Interviewer: This site on human mitochondrial methylmalonyl-CoA epimerase mixes hydrophobic side chains with glutamates, histidines and polar backbone. How does an antibody cover the greasy parts while satisfying the polar ones?

The target sequence is: QVTGSVWNLGRLNHVAIAVPDLEKAAAFYKNILGAQVSEAVPLPEHGVSVVFVNLGNTKMELLHPLGRDSPIAGFLQKNKAGGMHHICIEVDNINAAVMDLKKKKIRSLSEEVKIGAHGKPVIFLHPKDCGGVLVELEQA

The starting Fv, numbered sequentially along each chain, is: VH: EVQLVQSGAEVKKPGASVKVSCKASGYNITFYAMHWVRQAPGQGLEWIGGIFLMIDDTIYRRKFQGRVTMTADTSTSTVYMELSSLRSEDTAVYYCARFSFRGEAYWGQGTLVTVSS VL: DVQVTQSPSSLSASVGDRVTITCRSSQSLTSIDGKTFLSWYLHKPGKAPQLLIYEASNRASGVPDRFSGSGSGTDFTLTISSLQPEDFATYYCMQLYSLRNTFGQGTKVEIK

Co-folded model of the target and the binder:
Amino acid sequence: QVTGSVWNLGRLNHVAIAVPDLEKAAAFYKNILGAQVSEAVPLPEHGVSVVFVNLGNTKMELLHPLGRDSPIAGFLQKNKAGGMHHICIEVDNINAAVMDLKKKKIRSLSEEVKIGAHGKPVIFLHPKDCGGVLVELEQA
Amino acid sequence: EVQLVQSGAEVKKPGASVKVSCKASGYNITFYAMHWVRQAPGQGLEWIGGIFLMIDDTIYRRKFQGRVTMTADTSTSTVYMELSSLRSEDTAVYYCARFSFRGEAYWGQGTLVTVSS
Amino acid sequence: DVQVTQSPSSLSASVGDRVTITCRSSQSLTSIDGKTFLSWYLHKPGKAPQLLIYEASNRASGVPDRFSGSGSGTDFTLTISSLQPEDFATYYCMQLYSLRNTFGQGTKVEIK
């Protein structure tokens, strides 16, 4: 049944895990858990190196700071062993989602939609409004 | 053993499109980016763009944005680059390549695309 | 975008000469962990490019000892200690620090 929403939530695109040692984390998923993993890919525009872990229905992103000003450096400082950093959920219309969420007083971490690490429009929601979870919305 | 085998040479007129294929063997194309690089006569190597299927992402050099499309068919392990609105300056040898940070690089044999009136 | 610039654009040399080619990046190519995302390639007409050096200083498999690379941050050097007849070619540096991989303009090494 149609609810009249101007936007819809989609699938879980990824779970991002900040890690203090990218090679060791990748080796754990590859050699111990038997996952298919990518090689490490530097993304300087986003301040991270990433390894993708393919799970079929979604993926994990293992993230490590690339430079000193990485946006995940503070997380790793507070969580030295690493941990779950954010989840990313797809939306079918990110601009409509942002407008609707603003009307509902859900804070975002930026005023405008940005281009994310995958080259698609994204926005992060404030974890205090999302049950303590850092939620990224990404245009499908 | 990793191999990249490209489609044969093409001759096209200005304004047409060309689609070059790159068949990969010896690995799963989903887990590694495939890049396209060209060299026009008398010019250096020029990166055109890349496709990384694991994250459903394509990235094109700004110069080619709007004229290039990269796609893949995982069932045949083949990556495609299509360049539209061809001009004489698009005459070049086009290479597919898989770069690696671990001292490995794999290149296709090159495909000559000639654009002439 | 990350840009890399080579110098010189061409040079003439004789067999046995020591040849030095430089590459400078618009920003550091070295990560916080000390890894350097710069490669050197050799390219001859009619053949695919051949990887010579990865991570600025490591020779790729099968590359002769006369080829060496050095540098970190923004300044890099490829050295051919004793030029051989097969080394007359065009050499490129390439950065892998970003997904938009870019090549230097090339340095053509010609017989004197």

Designer: We can compare variants round by round, each against the baseline, the best design so far. All structures here are computed, so every effect on binding is a prediction rather than a measurement.

Interviewer: What does VH M54A do in CDR-H2?

Designer: It ranks lower. The methionine lies against target S38, F52 and N54, whereas the alanine variant cannot be placed reliably on the target. A methyl group is probably too short to cover that patch. The starting design remains the baseline.

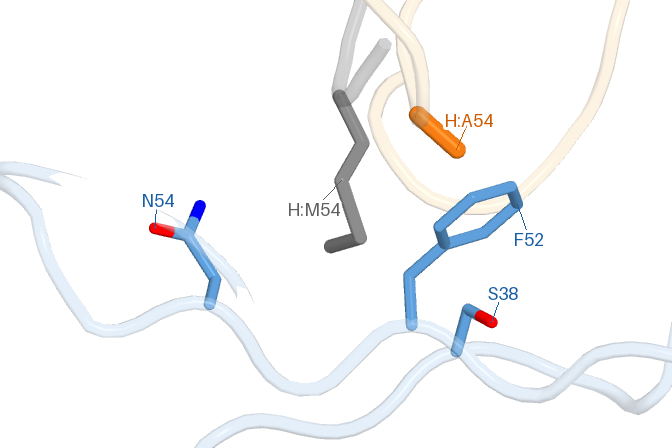
VH M54A beside target S38, F52 and N54, with the old side chain gray, the new one orange and target residues blue. Throughout, dashed lines are the polar contacts of just the one model drawn; the discussion ignores those that don't recur across predictions.

Interviewer: And VL Y97R, in CDR-L3?

Designer: Predicted binding is reduced, so tyrosine stays. Its ring rests on target P44 and L66, while the arginine variant's pose is uncertain. Those nonpolar partners plausibly make poor company for a charge.

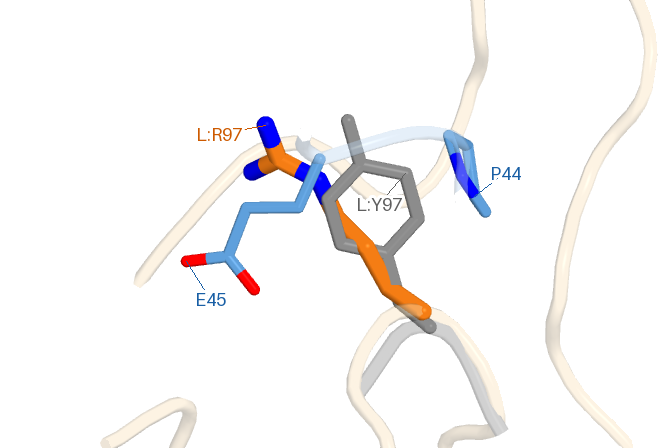
VL Y97R near target P44 and E45, with the old binder laid onto the new pose.

Interviewer: How does VH F31T fare in CDR-H1?

Designer: It ranks higher and becomes the baseline. Phenylalanine leans on target Q36, whereas threonine meets target V37 and forms a backbone-to-backbone hydrogen bond with target E39. The VH A33 backbone also bonds to that glutamate, and VH F52 gains target S38 and V41, though VH F101 and VL S98 lose contacts. The smaller residue seems to let the loop settle closer.

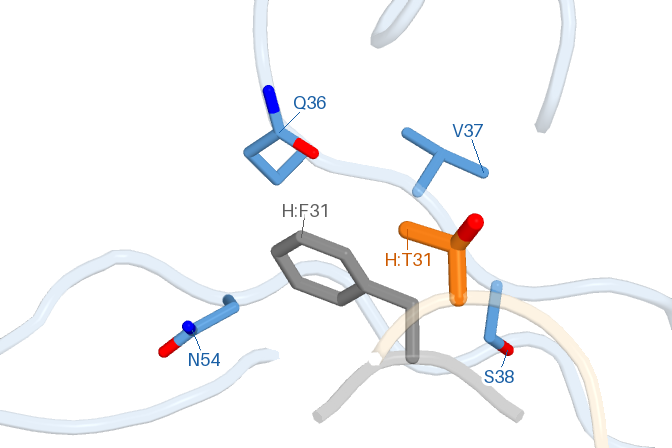
VH F31T with target Q36, V37, S38 and N54.

Interviewer: What about VH A33L together with VH M54L?

Designer: The pair outperforms the baseline in silico and is carried forward. VH position 33, in CDR-H1, keeps its backbone bond to target E39. VH L54 retains methionine's partners and adds target Q36, while VH F101 loses target P42. The leucines may fill space better, but neither can be credited alone.

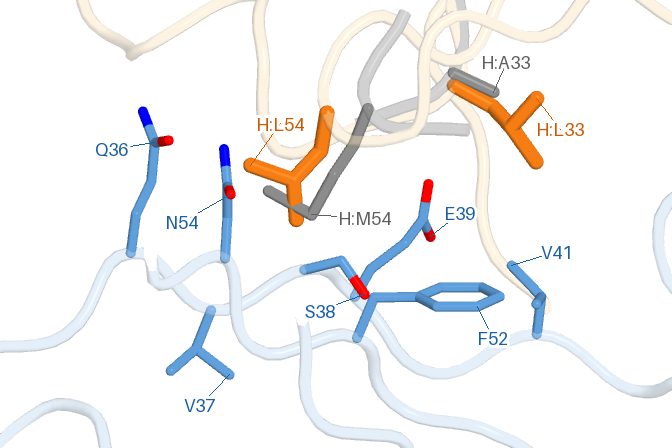
VH M54L and A33L with target Q36, V37, S38, E39, V41, F52 and N54.

Interviewer: Suppose VH T30F, VH I55T and VL D33Y come together.

Designer: That variant ranks far lower and is dropped. In the baseline, VH T30 hydrogen-bonds to target Q36, VH I55 touches target F52, and VL D33 in CDR-L1 hydrogen-bonds to target H64. No dependable pose emerges after the swaps. Two small polar residues become bulky rings and a hydrophobic one shrinks, and any of these could be responsible.

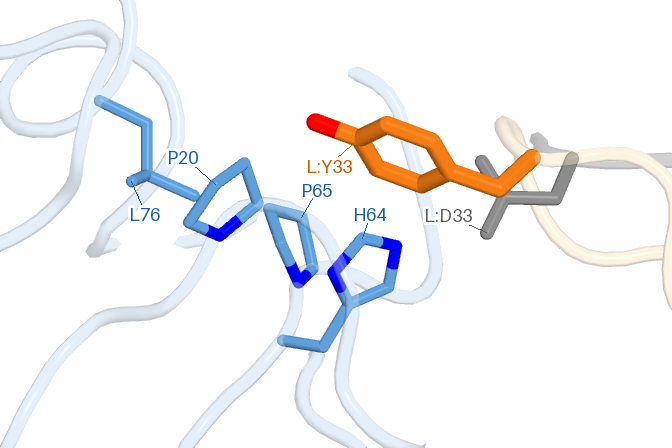
VL D33Y with target P20, H64, P65 and L76.

Interviewer: What happens with VH Y32R in CDR-H1?

Designer: Predicted binding is essentially unchanged, so the baseline stands. Both residues contact target E39, but arginine also approaches the like charge of target K30. CDR-H2 gains contacts with target H118 while CDR-H1 loses some with target Q36, so the effects may cancel.

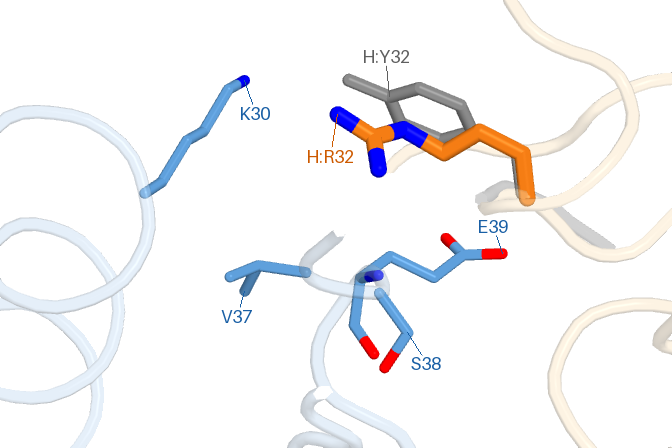
VH Y32R with target K30, V37, S38 and E39.

Interviewer: How about VH N28D, VH T31N and VL A60E?

Designer: Together they are predicted to impair binding, and none is kept. VH D28 turns a glancing contact with target Q36 into a hydrogen bond. VH N31 preserves the backbone bond to target E39 but loses target V37. VL position 60, in CDR-L2, has no lasting contact either way. The lost valine contact is a possible cause, though this round cannot isolate it.

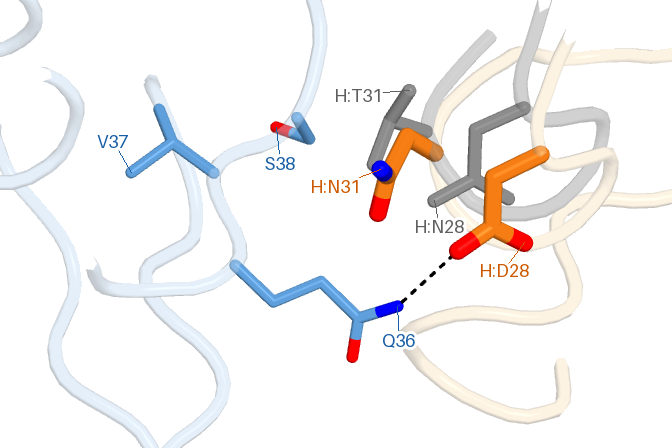
VH T31N and N28D with target Q36, V37 and S38.

Interviewer: What does VL D33H do by itself?

Designer: It underperforms by a wide margin in silico, so aspartate stays. Histidine still hydrogen-bonds to target H64 and also lies against it. Elsewhere, VH R102 loses its salt bridge to target E23, and VH T30 and T31 let go of target Q36. A hydrogen bond alone appears insufficient here, and aspartate's compact shape or negative charge may matter.

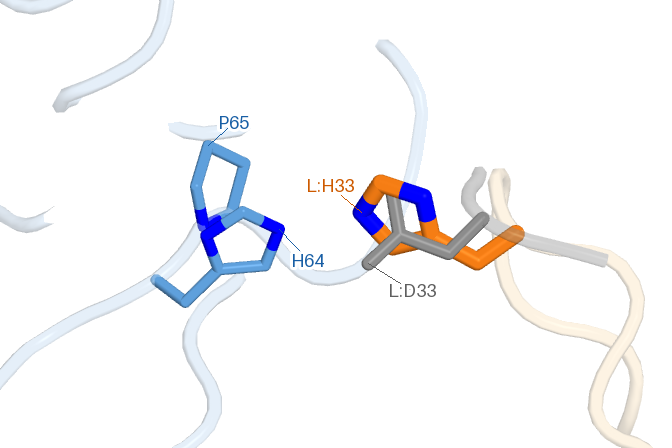
VL D33H with target H64 and P65.

Interviewer: And a round combining VH N28D, VH F52Y and VL Y97R?

Designer: Predicted binding is greatly reduced, and the baseline holds. Beforehand, VH N28 grazes target Q36, VH F52 in CDR-H2 covers target S38, V41 and F52, and VL Y97 covers target P44 and L66. Afterward, the placement is too uncertain to describe. VL Y97R already ranks lower alone, so the effect of the added hydroxyl at VH position 52 is unclear.

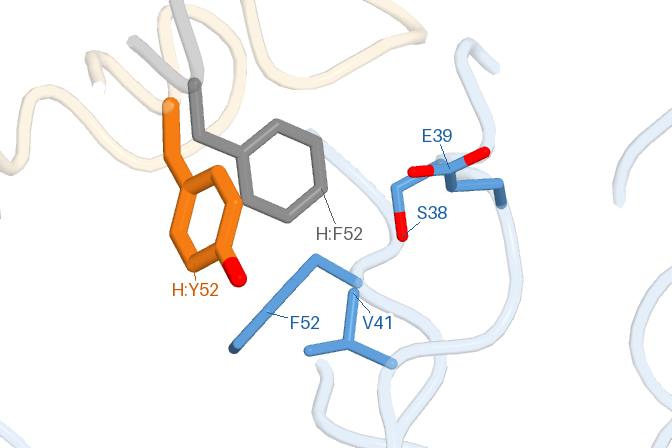
VH F52Y with target S38, E39, V41 and F52.

Interviewer: What comes of VH L54M with VH D57R, both in CDR-H2?

Designer: They rank about level with the baseline, which stays. Methionine keeps target F52 and N54 but gives up target Q36 and S38. Arginine reaches the backbone of target A117 with a hydrogen bond, where aspartate has no regular partner. A gain at one position may offset a loss at the other.

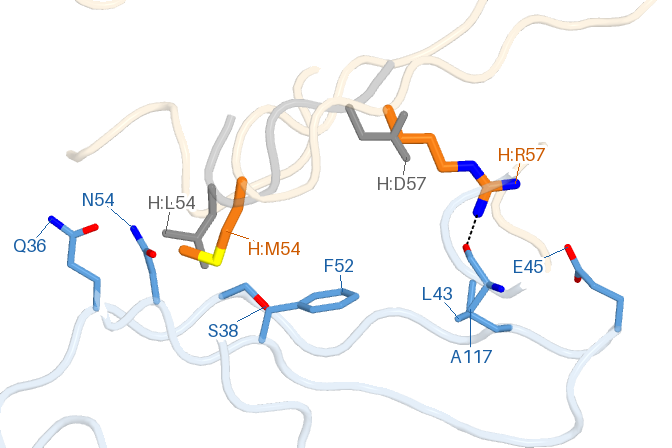
VH L54M and D57R with target Q36, S38, L43, E45, F52, N54 and A117.

Interviewer: How does VH T31N do alone?

Designer: It ranks lower, so threonine remains. Asparagine hydrogen-bonds to target Q36 and N54, but sacrifices the contact with target V37 and the backbone pairing with target E39. VH L33 loses its backbone bond to that glutamate too. Considering phenylalanine as well, I infer that a small, branched side chain seats this loop best.

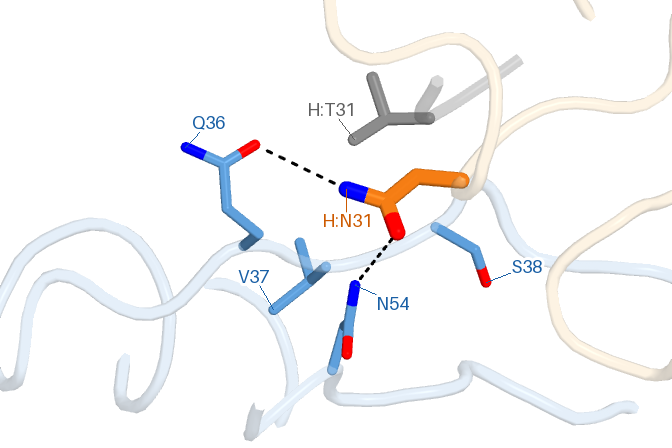
VH T31N with target Q36, V37, S38 and N54.

Interviewer: What about VH F52N?

Designer: This swap is predicted to impair binding and is set aside. The phenyl ring spans target S38, V41 and F52, whereas asparagine only brushes target F52. A short amide probably cannot replace that broad nonpolar surface.

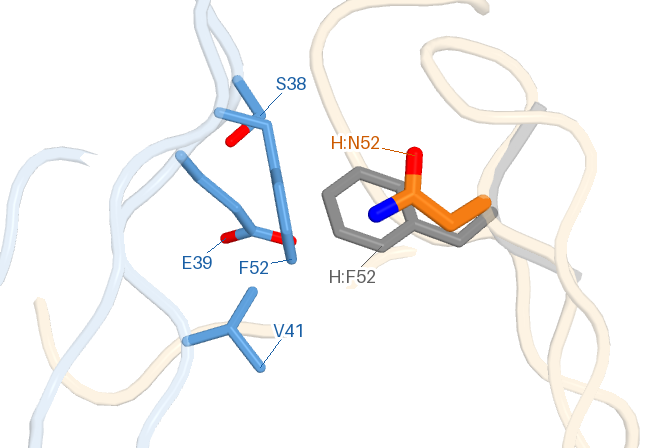
VH F52N with target S38, E39, V41 and F52.

Interviewer: Take VH D57R with two CDR-H3 swaps, VH F99L and F101K. What follows?

Designer: Predicted binding is improved, and all three enter the baseline. Unlike aspartate, VH R57 bonds to the backbone of target A117 and lies along target H118 and G119. VH K101 replaces a now disengaged phenylalanine, forming a salt bridge with target E39 and touching target P42. VH position 99 loses its faint contact with target E39, and VH L54 loses target Q36 and S38. The long, basic side chains plausibly suit their oxygen-bearing partners, but the credit belongs to the set.

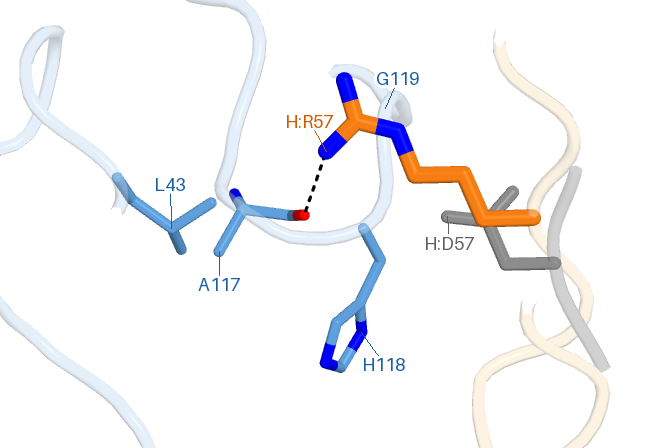
VH D57R with target L43, A117, H118 and G119.

Interviewer: On this baseline, what does VL Y97R do?

Designer: It again underperforms in silico and is not kept. Arginine holds target P44 but loses target L66, as do VL S31 and I32. A salt bridge gained between VL K35 and target E23 apparently cannot make up for uncovering that leucine.

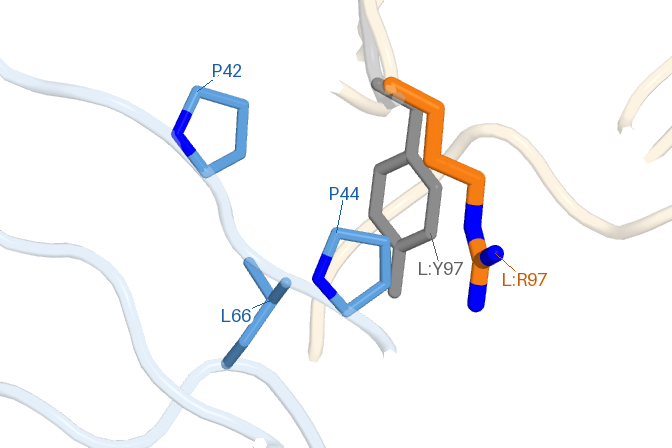
VL Y97R with target P42, P44 and L66.

Interviewer: And VH L33I?

Designer: Isoleucine ranks higher, giving a new baseline. The backbone hydrogen bond to target E39 persists, and the contacts do not explain the gain. Branching nearer the backbone might steady the loop, but that is conjecture.

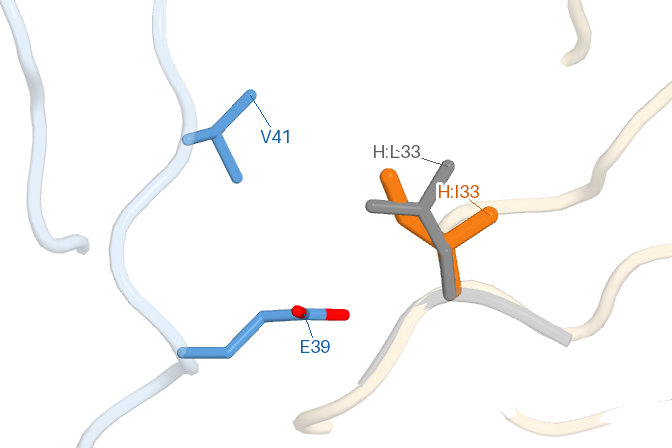
VH L33I with target E39 and V41.

Interviewer: What is the effect of VL Y97M?

Designer: Predicted binding is about the same, and tyrosine is retained. Methionine reaches both target P44 and L66, as tyrosine does, although VH R102 loses its salt bridge to target E23. Set beside the arginine result, this suggests that nonpolar coverage matters more here than an aromatic ring.

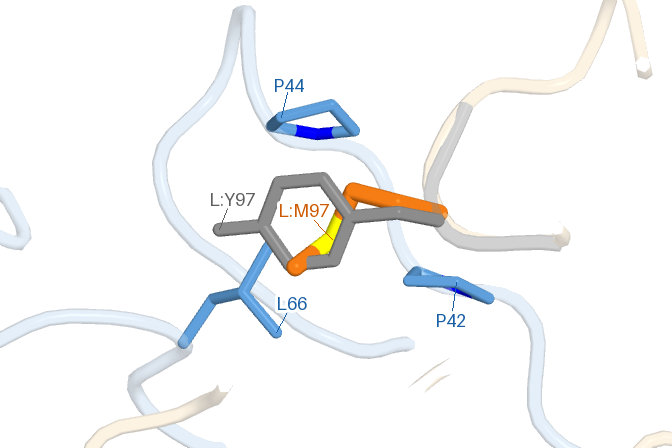
VL Y97M with target P42, P44 and L66.

Interviewer: How does VL F37Y fare in CDR-L1?

Designer: It ranks lower, leaving the baseline intact. Phenylalanine touches target P42 and L66, but tyrosine keeps only the proline. VH T31 also loses target V37, S38 and its backbone bond to target E39. New polar contacts appear, including a salt bridge from VH D56 to target K120, so the hydroxyl may shift the whole Fv into a less favorable fit.

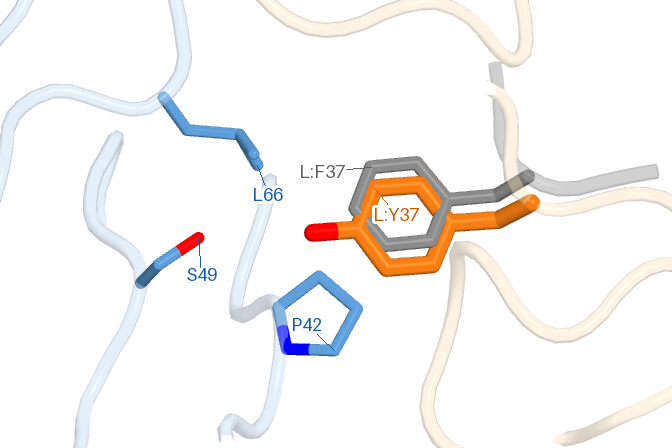
VL F37Y with target P42, S49 and L66.

Interviewer: What about VH I33R, VH F52W and VL D33H together?

Designer: They are predicted to impair binding severely and are discarded. VH R33 loses the backbone bond to target E39 and merely skims target V41. VH W52 keeps target V41 and F52 but not S38, and VL H33 touches target H64 without aspartate's hydrogen bond. Target E39 also loses its bonds to VH T31 and K101. Since VL D33H alone ranks far lower, the share of the VH swaps is unknown.

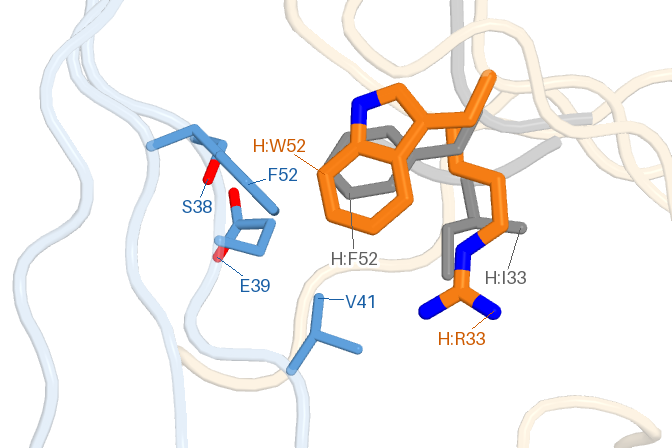
VH F52W and I33R with target S38, E39, V41 and F52.

Interviewer: And VH K101Y with VH E104L and VL N101L?

Designer: That combination ranks far lower, so the baseline stays. VH Y101 still meets target P42 but cannot form lysine's salt bridge to target E39, and VH I33 loses its bond to that glutamate. VH position 104 in CDR-H3 and VL position 101 in CDR-L3 make no sustained target contact before or after. The lost charge pair is a plausible cause, though the leucines could alter loop shape.

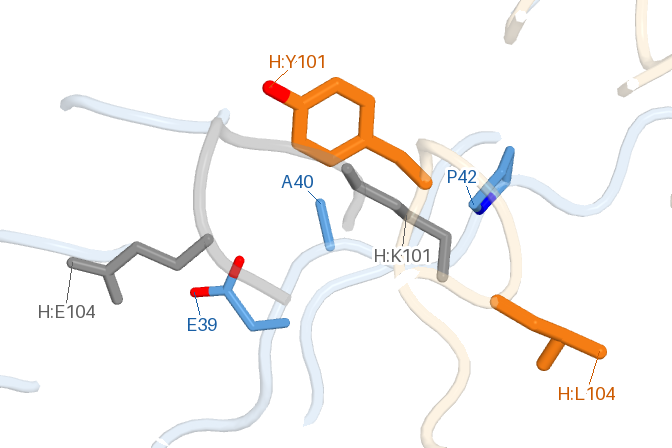
VH K101Y and E104L with target E39, A40 and P42.

Interviewer: Which design comes out best overall?

Designer: The one carrying VH F31T, A33I, M54L, D57R, F99L and F101K, with VL unchanged. It ranks far higher than the start, and its interface is predicted with confidence.

Its sequence is: VH: EVQLVQSGAEVKKPGASVKVSCKASGYNITTYIMHWVRQAPGQGLEWIGGIFLLIDRTIYRRKFQGRVTMTADTSTSTVYMELSSLRSEDTAVYYCARLSKRGEAYWGQGTLVTVSS VL: DVQVTQSPSSLSASVGDRVTITCRSSQSLTSIDGKTFLSWYLHKPGKAPQLLIYEASNRASGVPDRFSGSGSGTDFTLTISSLQPEDFATYYCMQLYSLRNTFGQGTKVEIK

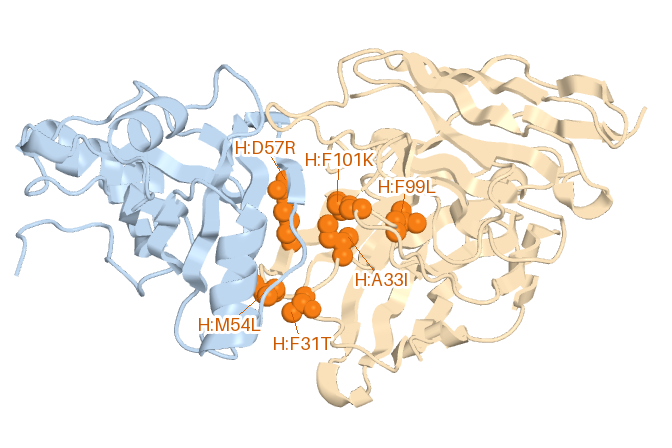
The whole final complex, with the target pale blue, the binder pale orange and side chains that differ from the start as orange spheres.

Interviewer: So what does this target want from a binder?

Designer: The predictions favor surrounding target E39 with backbone hydrogen bonds from VH positions 31 and 33, best served here by threonine and isoleucine. Nearby, they favor hydrophobic cover over target F52 from VH F52, L54 and I55. They also favor VH K101 pairing with target E39 and VH R57 reaching the backbone of target A117, although that evidence comes from combined swaps.

On VL, they favor aspartate at position 33 facing target H64, phenylalanine at 37 over target P42 and L66, and tyrosine or methionine at 97 over target P44 and L66.

They disfavor phenylalanine or asparagine at VH 31, asparagine at VH 52, alanine at VH 54, histidine at VL 33, tyrosine at VL 37 and arginine at VL 97. In these models, extra polar contacts tend not to repay the loss of backbone pairing with target E39 or of nonpolar cover over target L66.